User: The target is a lipoyl-binding domain-containing protein from Bacillales.

Target sequence: MFEELITSPYNGVVQQVLVKEHVRIYEWEPLFMIKNDNGELLPVKVGVSGEIQSLEVQEGDNVIPGMVLAYVKEELVVSACD

Starting antibody Fv, numbered sequentially along each chain: VH: EVQLVQSGPELKKPGASVKVSCKASGYTFTFYAINWVRQAPGQGLEWMGWISVLLRYPTYADDFKGRFVFSLDTSVSTAYLQISSLKAEDTAVYYCERLGRRSNWGQGTLVTVSS VL: DIQVTQSPSSLSASVGDRVTITCITSTDISSRLNWYQQKPGKVPKLLISGASYLKPGVPSRFSGSGSGTDFTLTISSLQPEDVATYYCLQLRGNSWTFGQGTKVEIK

Model: All structures and binding effects discussed here are predicted by computation, not measured in a laboratory.

User: What happens with isoleucine in place of light-chain Ser49 and lysine in place of light-chain Arg92?

Model: Computed binding goes down sharply. Framework residue 49 trades its hydrogen bond to the target's Gly60 backbone for packing against Gly60 and Asp61. In CDR-L3, Lys92 still meets target Asp37 but lacks arginine's hydrogen bond to Asn38. These polar losses may explain the drop, though neither mutation is isolated. The starting design remains the current lead.

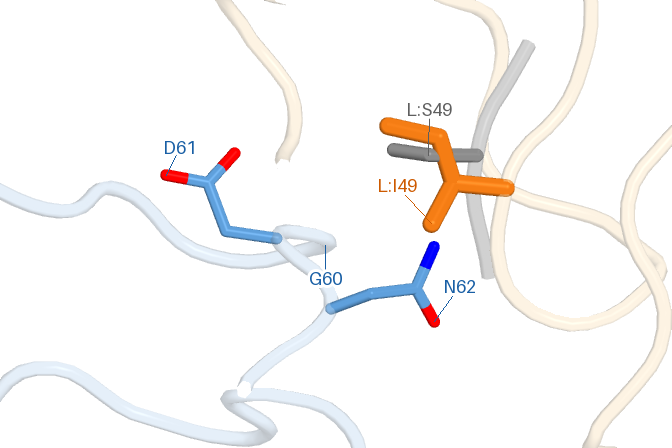
Isoleucine (orange) in place of light-chain Ser49 (gray), with target Gly60, Asp61 and Asn62 (blue). These views use one predicted model apiece and draw its polar contacts as dashes; only those that persist from model to model count as bonds in the text.

User: And glutamate in place of light-chain Leu91?

Model: This is predicted to weaken binding greatly. The CDR-L3 leucine rests against target Asn62, and glutamate keeps that contact while adding a hydrogen bond. Burying a charge here probably costs more than the bond returns, so leucine stays.

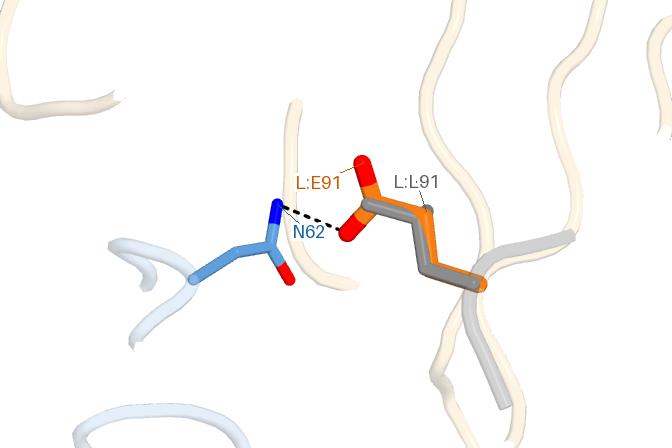
Glutamate in place of light-chain Leu91, beside target Asn62.

User: What about serine in place of light-chain Asn94?

Model: Computed binding is essentially unchanged. This CDR-L3 asparagine only grazes target Asn11, and serine makes no lasting contact, so little seems at stake. The mutation is not kept.

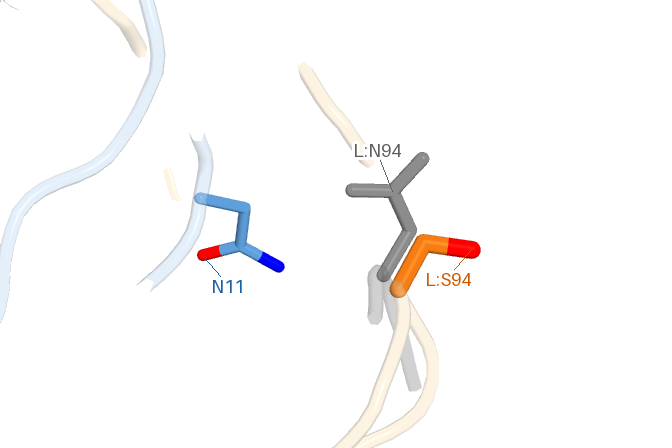
Serine in place of light-chain Asn94, with target Asn11.

User: Suppose a step puts isoleucine in place of heavy-chain Leu54, proline in place of light-chain Arg32 and tyrosine in place of light-chain Asn34?

Model: Computed binding falls steeply, and the current lead stands. In CDR-L1, proline gives up the salt bridge to target Asp37, while the bulkier Tyr34 presses against target Asp61 and Asn62. Ile54 in CDR-H2 settles against target Gly66, but CDR-H1 loses contacts with target Glu56 and Met67. The interface appears to shift, with no single mutation clearly responsible.

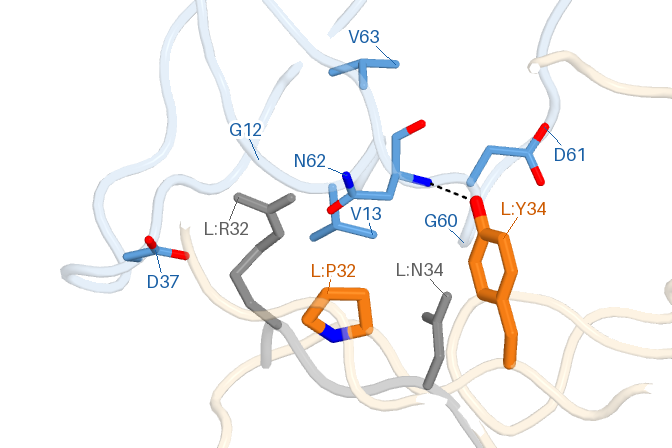
Proline and tyrosine in place of light-chain Arg32 and Asn34, with target residues including Asp37, Asp61 and Asn62.

User: How does isoleucine in place of light-chain Pro56 fare?

Model: Predicted binding stays about level, so proline remains. Either residue at this CDR-L2 position merely brushes target Gln58. Heavy-chain Arg101 loses its own contact with that glutamine, apparently at little cost.

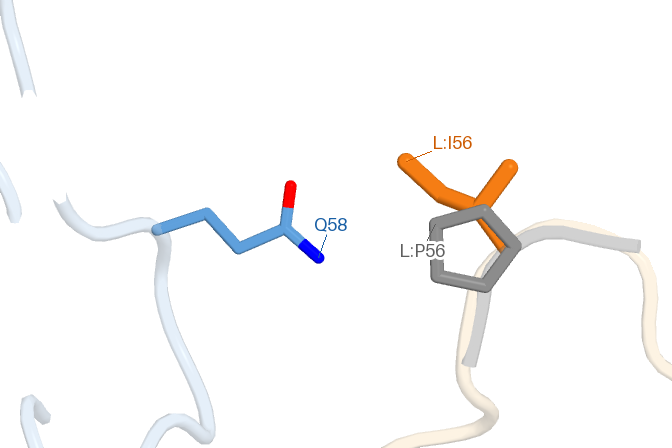
Isoleucine in place of light-chain Pro56, near target Gln58.

User: And phenylalanine in place of heavy-chain Trp50?

Model: It is predicted to strengthen binding, and this design becomes the current lead. Both rings lie against target Ile64 from CDR-H2. The smaller aromatic may fit more comfortably, but the contacts alone do not explain the gain.

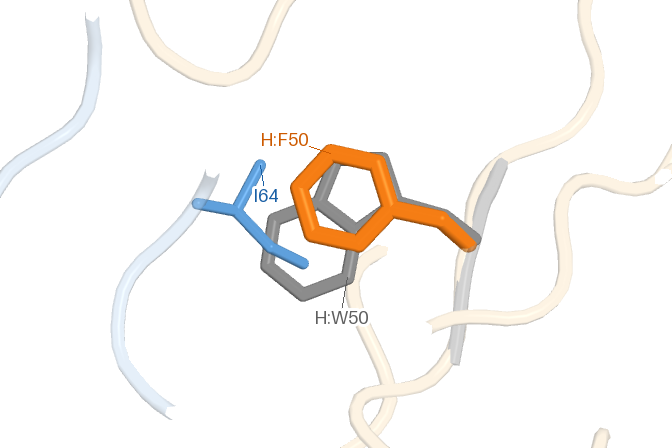
Phenylalanine in place of heavy-chain Trp50, beside target Ile64.

User: What about glutamate in place of heavy-chain Leu55, with tyrosine in place of light-chain Arg92?

Model: Computed binding goes down, so the pair is dropped. Glu55 in CDR-H2 still touches target Gly66, but brings a charge to a previously nonpolar contact. Tyr92 keeps the packing against target Asp37 and the hydrogen bond to Asn38, while losing arginine's bond to the Asp37 backbone.

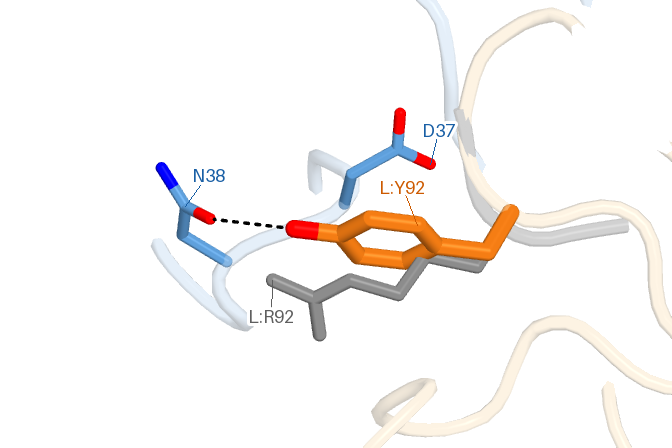
Tyrosine in place of light-chain Arg92, with target Asp37 and Asn38.

User: What does tyrosine in place of light-chain Arg92 do alone?

Model: It leaves computed binding about the same and is not adopted at this step. Tyrosine makes the same contacts as in the pair, suggesting that the backbone bond is dispensable and that heavy-chain Glu55 causes the preceding drop.

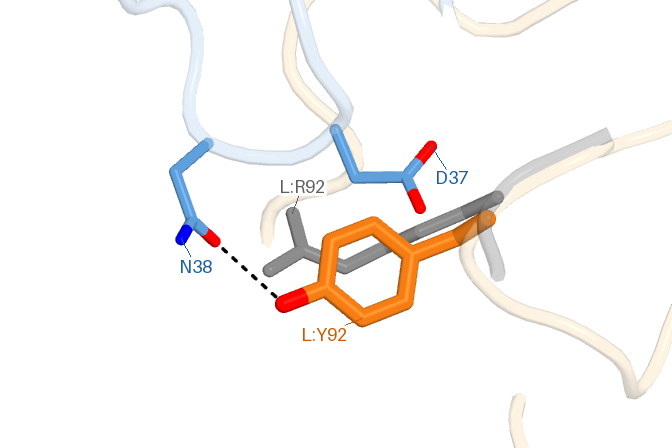
Tyrosine alone in place of light-chain Arg92, with target Asp37 and Asn38.

User: How about methionine in place of heavy-chain Phe31, isoleucine in place of heavy-chain Phe50 and asparagine in place of light-chain Gly93?

Model: Together they are predicted to weaken binding greatly, and none is kept. In CDR-H1, Met31 holds on to target Val68 and reaches Tyr71, but loses the ring's contacts with Leu5 and Glu56. Neighboring heavy-chain Tyr32 loses its bond to the target's Glu56 backbone. Ile50 still meets target Ile64, and Asn93 in CDR-L3 retains a backbone bond to target Asp37. Losing aromatic packing is a plausible cause.

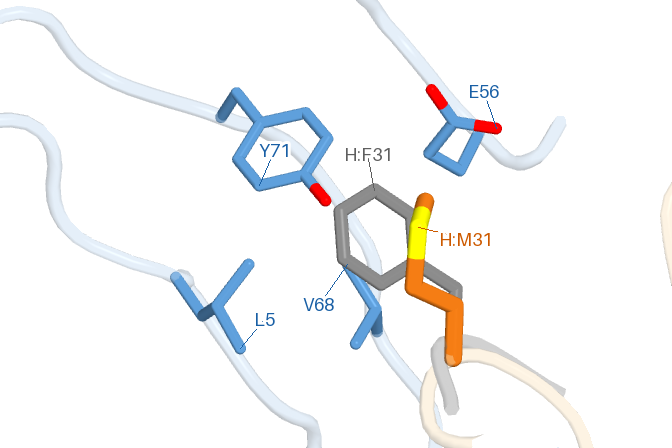
Methionine in place of heavy-chain Phe31, with target Leu5, Glu56, Val68 and Tyr71.

User: And valine in place of heavy-chain Ser52, phenylalanine in place of heavy-chain Leu99 and tyrosine in place of light-chain Arg92?

Model: Computed binding goes up, and all three enter the current lead. In CDR-H2, valine sits against target Ile64 and Gly66, which serine only skims. In CDR-H3, phenylalanine keeps contact with target Met67 and adds Asn62. Since Tyr92 is neutral alone, fuller heavy-chain packing probably supplies the gain, though each mutation's share is unknown.

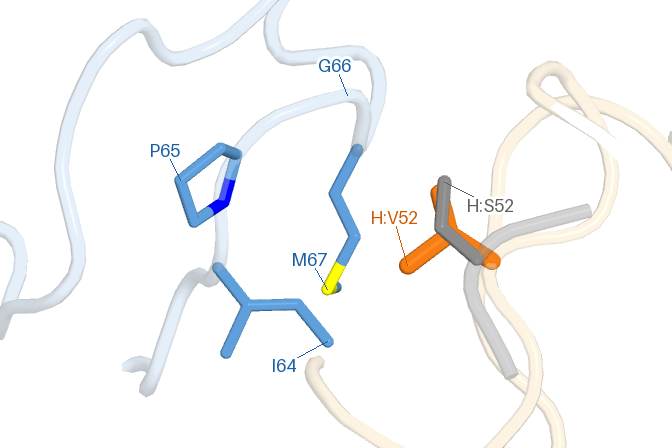
Valine in place of heavy-chain Ser52, with target Ile64, Pro65, Gly66 and Met67.

User: What follows from serine in place of heavy-chain Ala33, leucine in place of heavy-chain Phe50 and serine in place of light-chain Gly93?

Model: This step is predicted to weaken binding and is set aside. Ser33 in CDR-H1 loosens alanine's contact with target Met67, while Leu50 still meets target Ile64 and Ser93 keeps the backbone bond to target Asp37. Poorer coverage of the hydrophobic patch may be responsible.

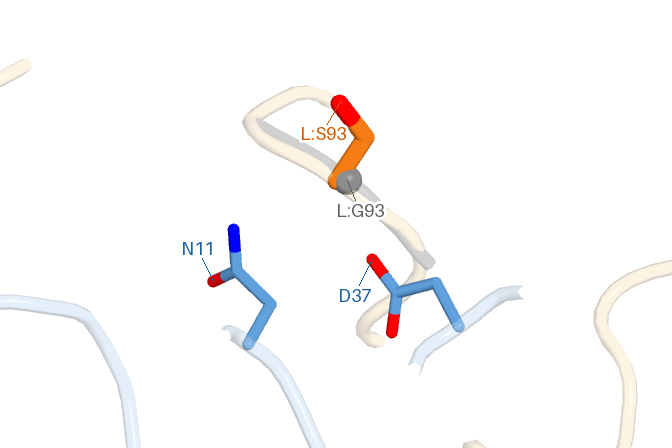
Serine in place of light-chain Gly93, with target Asn11 and Asp37.

User: What about methionine in place of heavy-chain Phe31 by itself?

Model: Computed binding goes down, so phenylalanine stays. Methionine preserves the contacts with target Glu56 and Val68, including the backbone hydrogen bond, but again misses Leu5. A broad ring seems to span this surface better than a flexible chain.

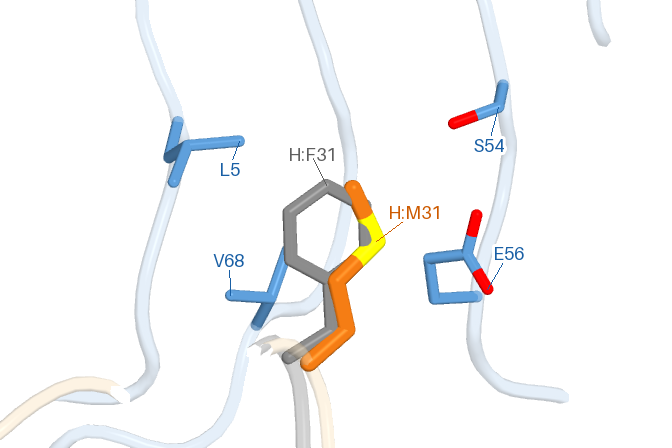
Methionine in place of heavy-chain Phe31, with target Leu5, Ser54, Glu56 and Val68.

User: And phenylalanine in place of heavy-chain Leu55?

Model: Computed binding hardly moves, and the current lead is unchanged. Either hydrophobic side chain covers target Gly66, and the ring finds no additional partner.

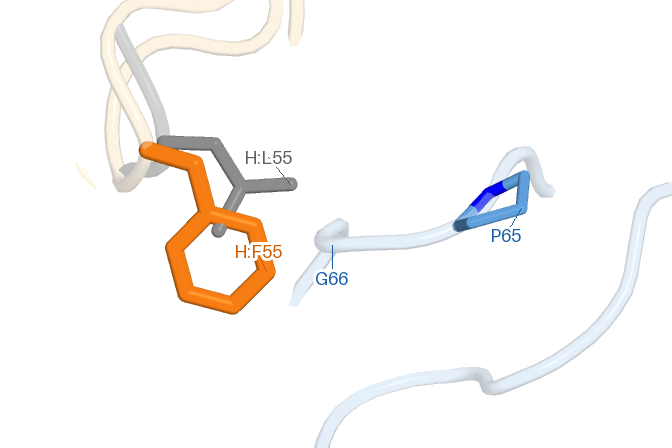
Phenylalanine in place of heavy-chain Leu55, near target Pro65 and Gly66.

User: What happens with tyrosine in place of heavy-chain Phe99 and phenylalanine in place of light-chain Ser49?

Model: The pair is predicted to weaken binding sharply and is discarded. Tyr99 gains hydrogen bonds to target Asn62, but Phe49 forfeits the bond to the target's Gly60 backbone. Heavy-chain Tyr32 and Arg101 also lose bonds to the target backbone. Both steps with a bulky residue 49 fare badly, which hints at crowding, although neither isolates it.

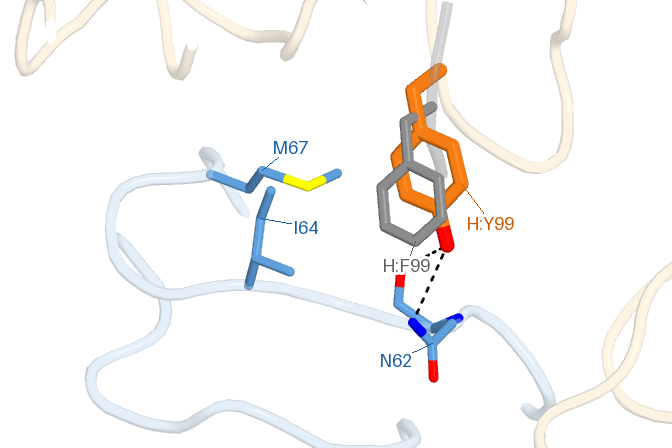
Tyrosine in place of heavy-chain Phe99, with target Asn62, Ile64 and Met67.

User: How about tyrosine in place of heavy-chain Phe31, glycine in place of light-chain Ser31 and phenylalanine in place of light-chain Gly93?

Model: Predicted binding holds steady, so none is carried forward. Tyrosine reproduces phenylalanine's contacts, including target Leu5. Glycine in CDR-L1 removes only a glancing touch with target Lys35, and Phe93 adds packing against target Asp37 without evident net benefit.

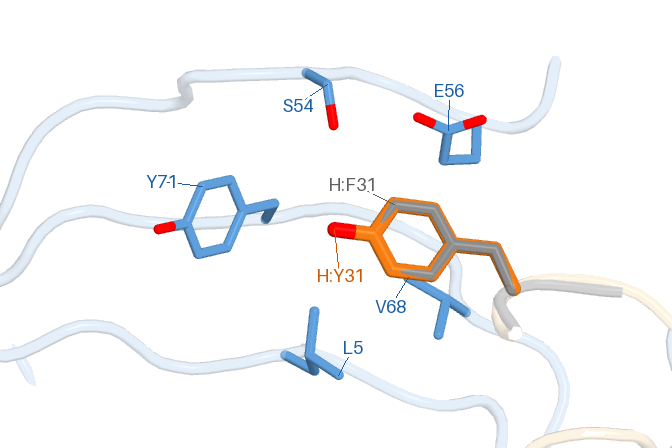
Tyrosine in place of heavy-chain Phe31, with target residues including Leu5, Glu56 and Val68.

User: And glycine in place of heavy-chain Arg102, with leucine in place of light-chain Arg32?

Model: Computed binding goes up, making this the current lead. Leu32 lies against target Gly12 and Asp37, giving up arginine's salt bridge and hydrogen bonds. Heavy-chain Phe99 now reaches target Ile64, and the backbone bond from light-chain Gly93 moves from target Asp37 to Asn11. Residue 102 in CDR-H3 has no stable target contact either way, so any effect is probably indirect, perhaps through loop shape. Neither mutation can be credited alone.

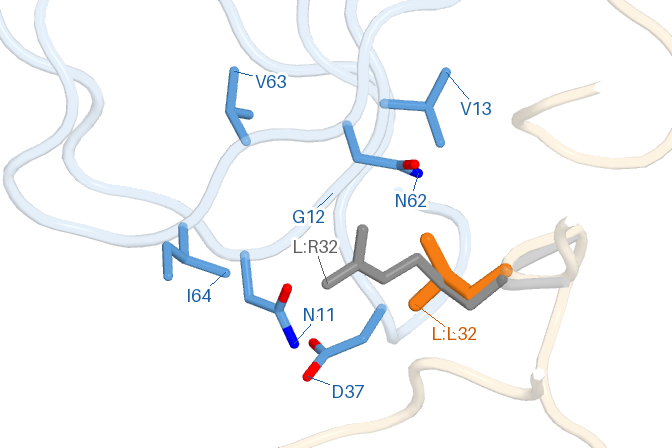
Leucine in place of light-chain Arg32, with target residues including Asn11, Gly12, Asp37 and Asn62.

User: Which design comes out best overall?

Model: The current lead, which is predicted to bind far more strongly than the start and has a confidently modelled interface. It carries heavy-chain Phe50, Val52, Phe99 and Gly102, plus light-chain Leu32 and Tyr92.

Its sequence: VH: EVQLVQSGPELKKPGASVKVSCKASGYTFTFYAINWVRQAPGQGLEWMGFIVVLLRYPTYADDFKGRFVFSLDTSVSTAYLQISSLKAEDTAVYYCERFGRGSNWGQGTLVTVSS VL: DIQVTQSPSSLSASVGDRVTITCITSTDISSLLNWYQQKPGKVPKLLISGASYLKPGVPSRFSGSGSGTDFTLTISSLQPEDVATYYCLQLYGNSWTFGQGTKVEIK

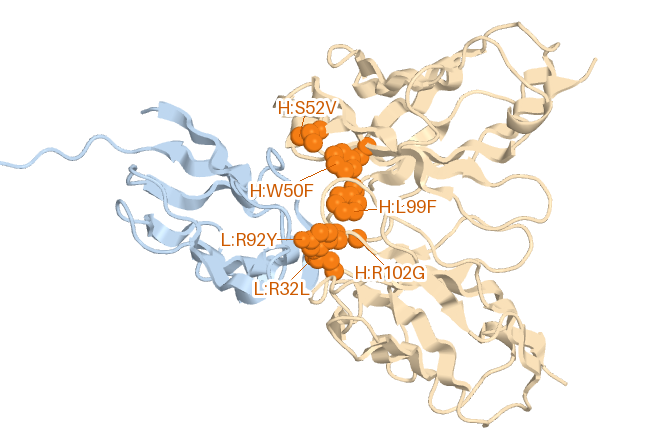
The final complex, with the target pale blue, the binder pale orange and side chains that differ from the start as orange spheres.

User: What does this target want from a binder?

Model: The predictions favor hydrophobic cover over target Ile64, Gly66 and Met67, supplied by heavy-chain phenylalanines at 50 and 99, alanine at 33, valine at 52, and leucine or phenylalanine at 55. Heavy-chain position 31 suits an aromatic ring spanning target Leu5, Glu56 and Val68, beside the hydrogen bonds from heavy-chain Tyr32.

In the light chain, the favored designs keep Asn34, Ser49 and Lys55 as polar partners for target Asn62, Gly60 and Asp61, respectively. Light-chain positions 32 and 92 need not be positive, despite the nearby target Asp37.

The predictions argue against glutamate at light-chain 91 and methionine at heavy-chain 31. Less certainly, they disfavor glutamate at heavy-chain 55, aliphatic residues at heavy-chain 50 and bulk at light-chain 49. An added hydrogen bond is no guarantee of stronger computed binding.